Designing a minibinder against ribonuclease VapC

A phenylalanine is the lone aromatic residue in this site on the bacterial ribonuclease VapC, a largely helical surface it shares with several leucines, serines and charged side chains. The binder is a 63-residue miniprotein that meets the site mainly through its first and third helices.

Target sequence: MSGLKYILDTNIIIGLLKANPTAIALAESVRLDLGECAISQITRMELLGCKGISEAEESSIHQFLACCVVLMIDETVECEAIRFRKHSSLKLPDAIIAATAQVHNLNLLSLDERLVSQYERAVKDNR

Starting binder: QNYALLYKILFSFLRDMGKAKSKEDIEKAKREFEEEFEKNRSKFSERMIRFFESNAESIIASN

Computed backbone of the complex, before any changes:
Amino acid sequence: MSGLKYILDTNIIIGLLKANPTAIALAESVRLDLGECAISQITRMELLGCKGISEAEESSIHQFLACCVVLMIDETVECEAIRFRKHSSLKLPDAIIAATAQVHNLNLLSLDERLVSQYERAVKDNR
Amino acid sequence: QNYALLYKILFSFLRDMGKAKSKEDIEKAKREFEEEFEKNRSKFSERMIRFFESNAESIIASN
């Protein structure tokens, strides 16, 4: 999976699919390339498990996911997610995303500023 | 450089390809993408065009 630069969470993916101006601006700021994108297995669960999702929305999500690399929650990611849970206020899904980003040395791309702040602090503290 | 407009066009294409159920739907999605892109071509540098052609090909290959 050489060439991966970004891990995307649920909110940025939904934002891009809905052409949300803030999401588009963020993609523009980093020159987002679909070939460089990963998502966590937990993010796939959140997207496809969304209550009340339409068939059209689900199809769009599947197409987006097909362009990305899905990163599994393995023992290494699990270990780092446990550490994030102990040392931050991140909820478990966010801790898994942050752990995945750290394990794979990826930039976290999200509209959730709290998640981004916690991840950036964790990366700084553990270098 | 108007990467925001290119991203809007790109993700509209992604949505249309995702919900396409037939070869006709796929060809319609491709035509609409090409039309919207060509309509705005003068706003894009050649580098921007090549960048998004690569991403459009990824969407096609993933369908």

All structures and outcomes here are computed predictions, plausible but untested by experiment. Each variant is compared with the reference, the best design so far, and substitutions always refer to the binder.

The first variant, K8R/F11N/R15D, alters helix 1, where K8 lies against target I24, F11 against target L16, L34 and F64, and R15 hydrogen-bonds to the backbone of target L17. It comes out far behind in the prediction, with no reliable placement. Putting polar asparagine among hydrophobic residues may be costly, but the three effects cannot be separated.

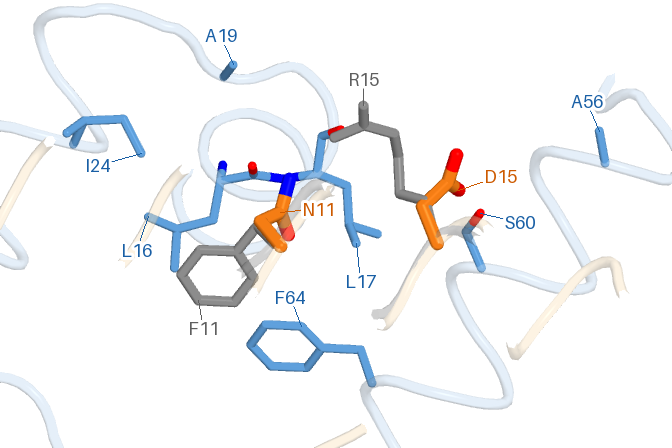
F11N and R15D laid onto the earlier pose, with old side chains gray, new ones orange, and target residues including L16, L17 and F64 blue. Here and below, any dashes link polar atoms that lie close in one sampled model; some don't hold up in repeat predictions, and the text doesn't count them.

M17S shortens a helix 1 methionine that only grazes target Q63. It is predicted to destabilize the complex greatly, leaving no dependable binding mode. So slight a contact does not explain the loss.

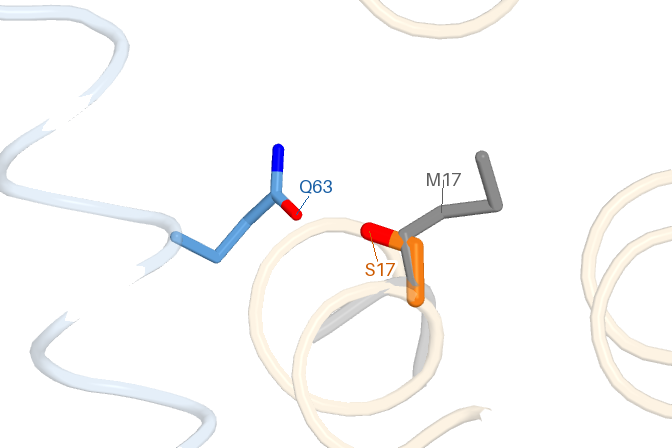
M17S beside target Q63.

A4R/R15H/F51Q spans both helices. A4 just reaches target I24 and E28, R15 bonds to target L17, and F51 on helix 3 rests on target D33. This variant comes out far ahead in the prediction and becomes the reference. R4 forms a salt bridge with target E28, H15 keeps the L17 bond and adds one to target S60, and Q51 hydrogen-bonds to the backbone of target L32. The added polar pairings probably outweigh some lost contacts with target L34, though no single substitution can take the credit.

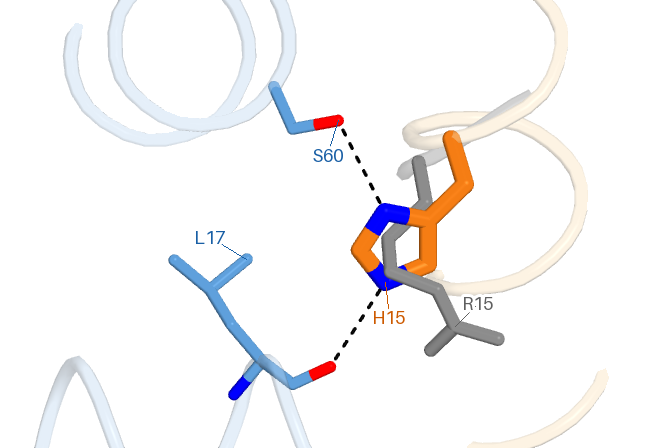
R15H with target L17 and S60.

R4Q removes the charge that pairs with target E28. The prediction puts it far behind, without a trustworthy pose. Glutamine can hydrogen-bond but cannot form a salt bridge, which suggests the charge matters.

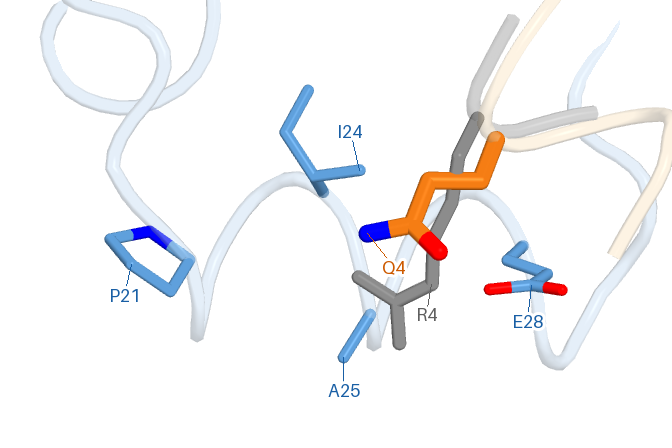
R4Q near target I24, A25 and E28.

In Q1F/Y3E/Y7W, the outgoing Q1 brushes target E28, Y3 lies against target E28 and R31, and Y7 covers target I24, A27 and E28 while hydrogen-bonding to the A27 and L32 backbone. Strong destabilization is predicted. The binder shifts, W7 makes neither bond, F1 finds no lasting partner, and E3 brings negative charge near target E28, whose salt bridge to R4 disappears. Repulsion and lost hydrogen bonds could both contribute.

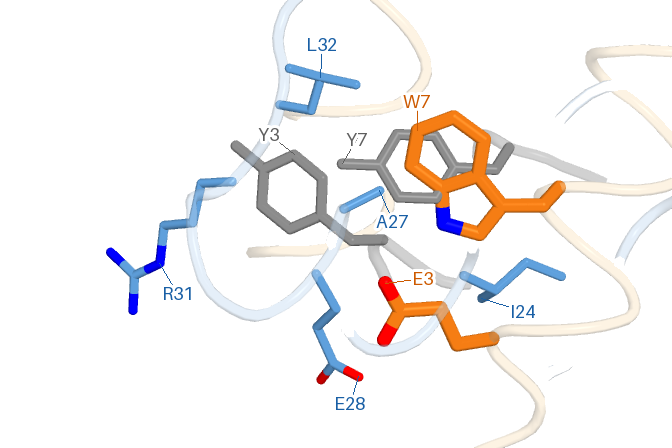
Y7W and Y3E facing target I24, A27, E28, R31 and L32.

Q51Y replaces the glutamine that bonds to the target L32 backbone and leans on D33. It falls far behind in the prediction and cannot be placed with confidence. A rigid ring probably cannot offer a hydrogen bond where the flexible amide does.

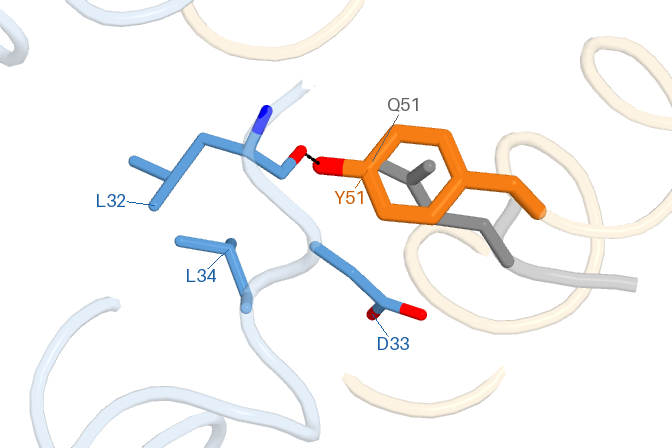
Q51Y beside target L32, D33 and L34.

I59F changes a helix 3 residue touching target C67. The substitution is predicted to destabilize the complex severely, and no clear pose emerges. The ring may be too large for the space.

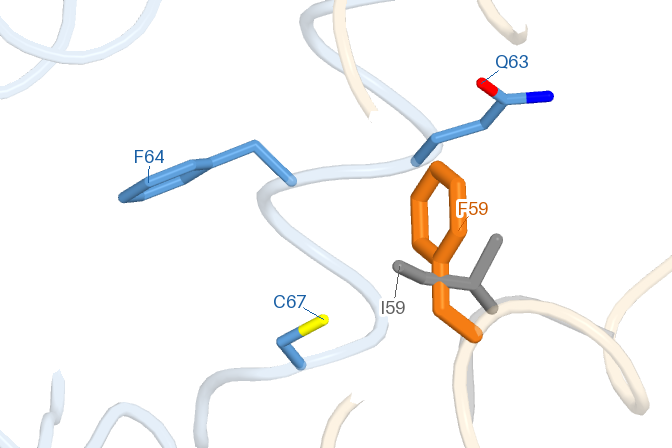
I59F near target Q63, F64 and C67.

Y7M exchanges the tyrosine bonded to the backbone of target A27 and L32. This variant lands far behind in the prediction, its placement uncertain. Methionine lacks both ring and hydroxyl, so either loss could be responsible.

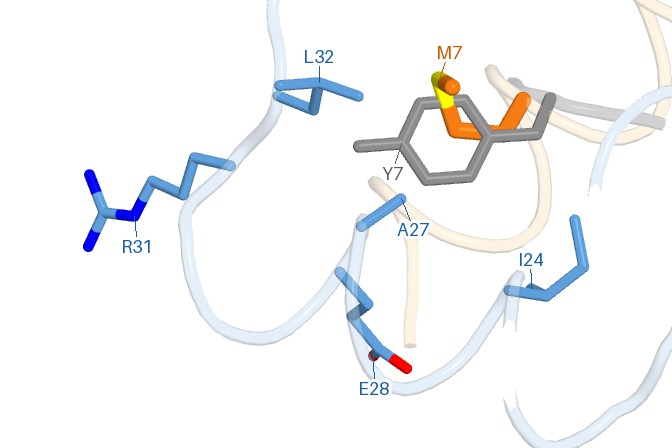
Y7M with target I24, A27, E28 and L32.

Y7F removes only the hydroxyl from the same tyrosine, the group suited to those backbone bonds. It is predicted to destabilize the complex greatly. F7 still sits against target A27 and L32 but bonds to neither, implying that hydrophobic contact alone is insufficient here.

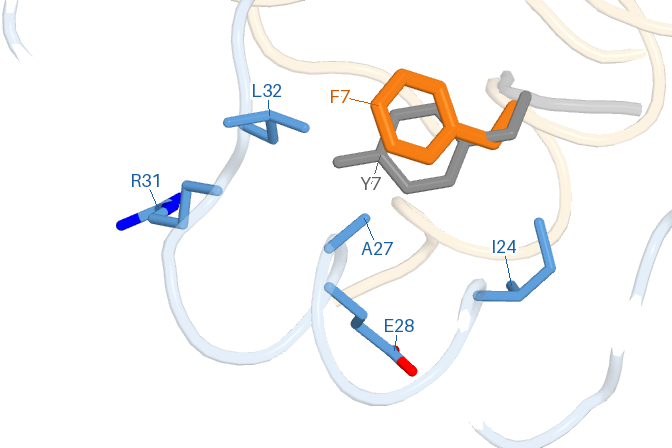
Y7F with target A27, E28 and L32.

L14I moves the branch point of a helix 1 side chain nestled against target S60, Q63 and F64. It comes out ahead in the prediction and is carried forward. I14 keeps the same partners, while binder M17 settles onto target Q63, H15 loses its bond to target S60, and binder R47 no longer lies near the like charge of target R31. A subtle improvement in fit seems likely.

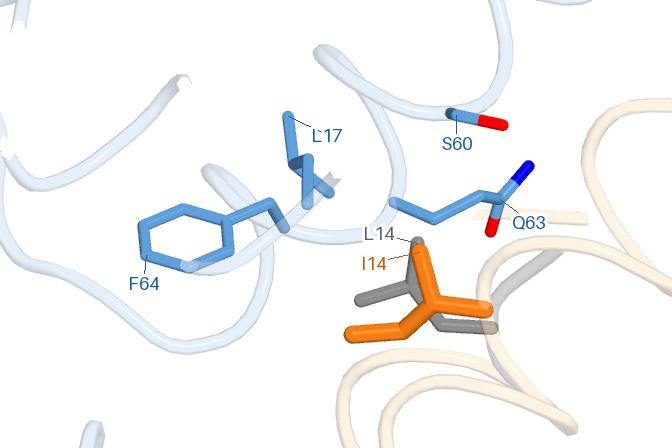
L14I against target S60, Q63 and F64.

S62H replaces a helix 3 serine hydrogen-bonded to target Q63. The prediction is essentially level, so serine stays. The histidine touches target A66 instead, perhaps an even trade.

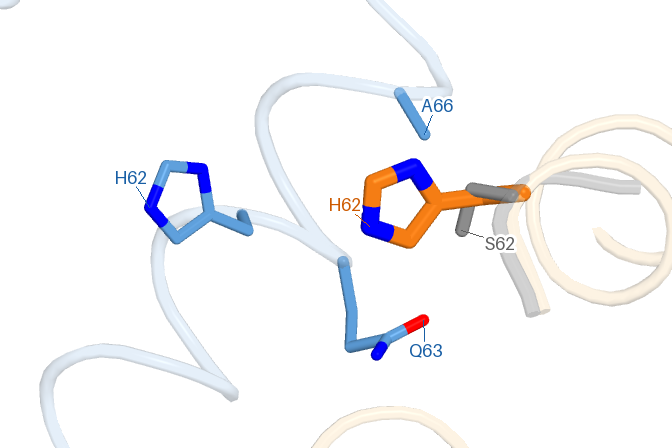
Binder S62H near the target's own H62, Q63 and A66.

Q1S shortens the N-terminal residue, which skims target E28. Predicted stability hardly changes, and the reference stands. S1 hydrogen-bonds to E28, but a bond at an exposed, probably mobile chain end may be worth little.

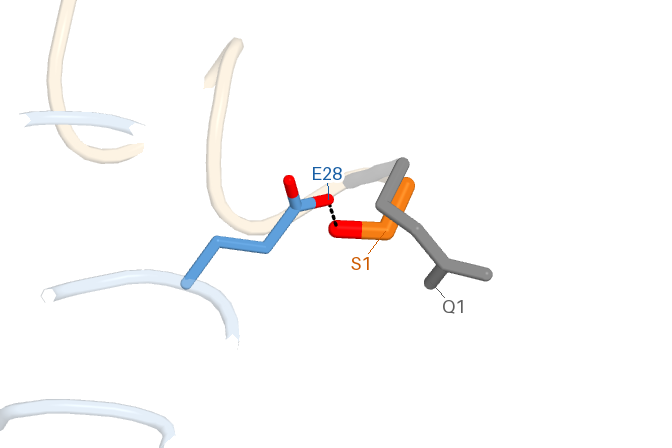
Q1S beside target E28.

F11L trims the side chain lying on target L16 and F64. It draws level in the prediction and is not adopted. L11 retains only the L16 contact, suggesting that a smaller hydrophobic residue is enough.

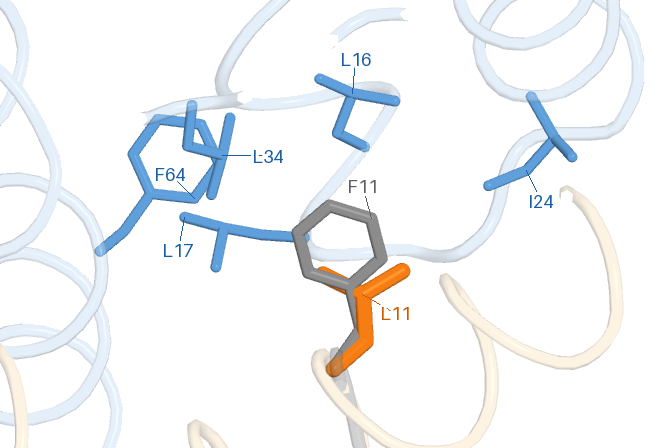
F11L among target L16, L17, I24, L34 and F64.

F52L alters a helix 3 residue with no persistent target contact. It is predicted to stabilize the complex and joins the reference. L52 also stays clear of the target, although binder L10 now meets target L34. The benefit may come from repacking within the binder; that contact alone is a weak explanation, since it also appears with S62H.

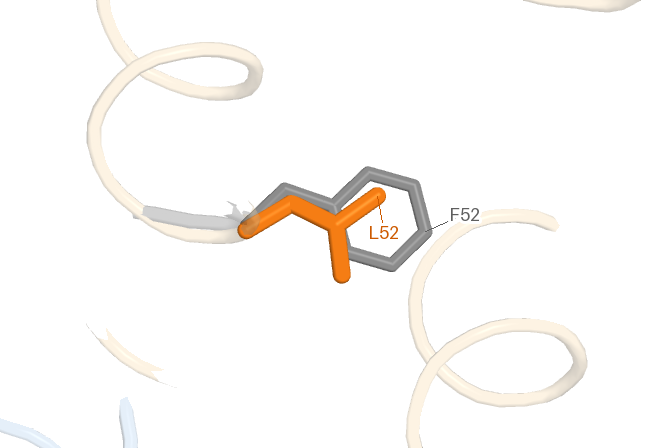
F52L, with no target residue close enough to be drawn.

N55F replaces a helix 3 asparagine that hydrogen-bonds to target D33 and touches C67. The variant comes out far behind in the prediction. F55 contacts target L34 and C67, but the D33 bond goes, as does the bond from binder Q51 to target L32. New contacts, including a salt bridge from binder R47 to D33, apparently cannot compensate.

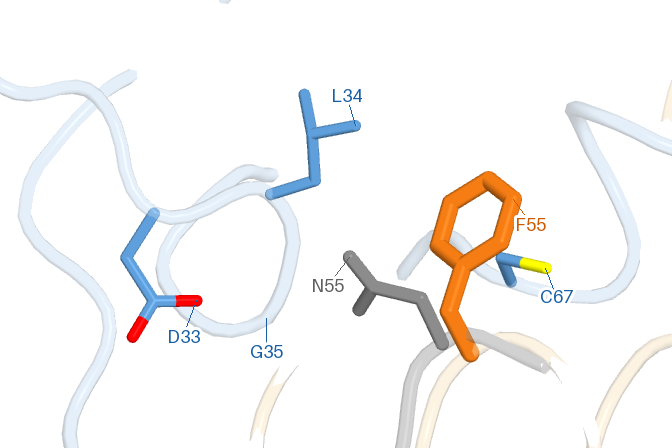
N55F with target D33, L34, G35 and C67.

G18K adds a long, charged side chain where the helix 1 backbone hydrogen-bonds to target S59. It is predicted to destabilize the complex sharply. The binder adopts a different pose, with K18 pairing with target E28, probably because lysine does not fit at the original close approach.

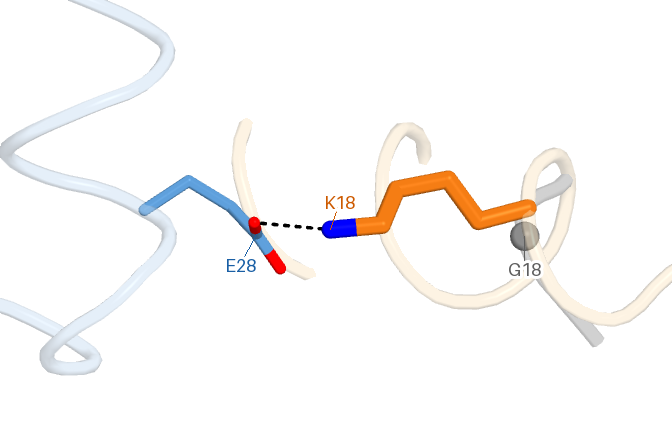
G18K with target E28, the old binder laid onto the new pose.

F11I/G18A/K19E changes three helix 1 residues: F11 on target L16 and F64, G18 at target S59, and K19, which grazes target A56. The prediction shows no real change, and the reference is kept. I11 makes only glancing contacts and E19 none that last, while A18 preserves the backbone bond and fits against target S59 and S60. Alanine seems small enough here, although gains and losses may cancel.

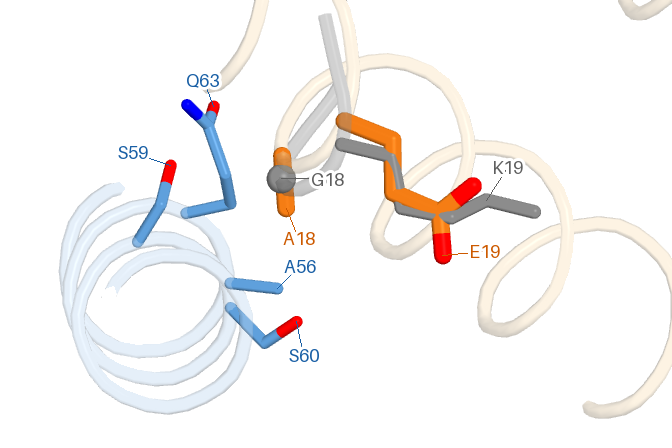
G18A and K19E near target A56, S59, S60 and Q63.

The best design overall carries A4R/L14I/R15H/F51Q/F52L and comes out far ahead of the start in the prediction, with a confidently modelled interface.

Final binder: QNYRLLYKILFSFIHDMGKAKSKEDIEKAKREFEEEFEKNRSKFSERMIRQLESNAESIIASN

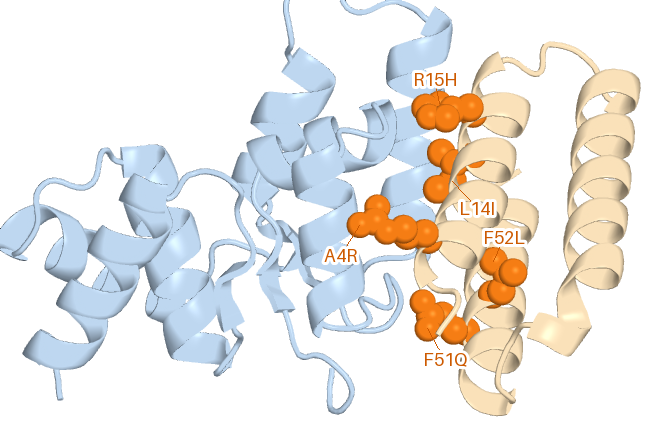
The final complex, with the target pale blue, the binder pale orange, and side chains that differ from the start as orange spheres.

The predictions favor a binder that surrounds a modest hydrophobic center with well-placed polar groups. On helix 1, that means arginine at position 4 for target E28 and tyrosine at 7, whose hydroxyl can reach the backbone of target A27 and L32. Position 11 suits a hydrophobic residue, not necessarily aromatic, and 14 does better with isoleucine than leucine against target F64. Histidine at 15 can bond to the target L17 backbone, methionine is preferred to serine at 17, and 18 is best kept small beside target S59.

On helix 3, the predictions favor amides at 51 and 55 for the target's L32 and D33 loop, leucine at 52 away from the interface, and isoleucine at 59 against target C67. They disfavor tyrosine at 51, phenylalanine at 55 or 59, and lysine at 18. Acidic residues at 3 or 15 and a polar one at 11 are also suspect, though they appear only in combined substitutions.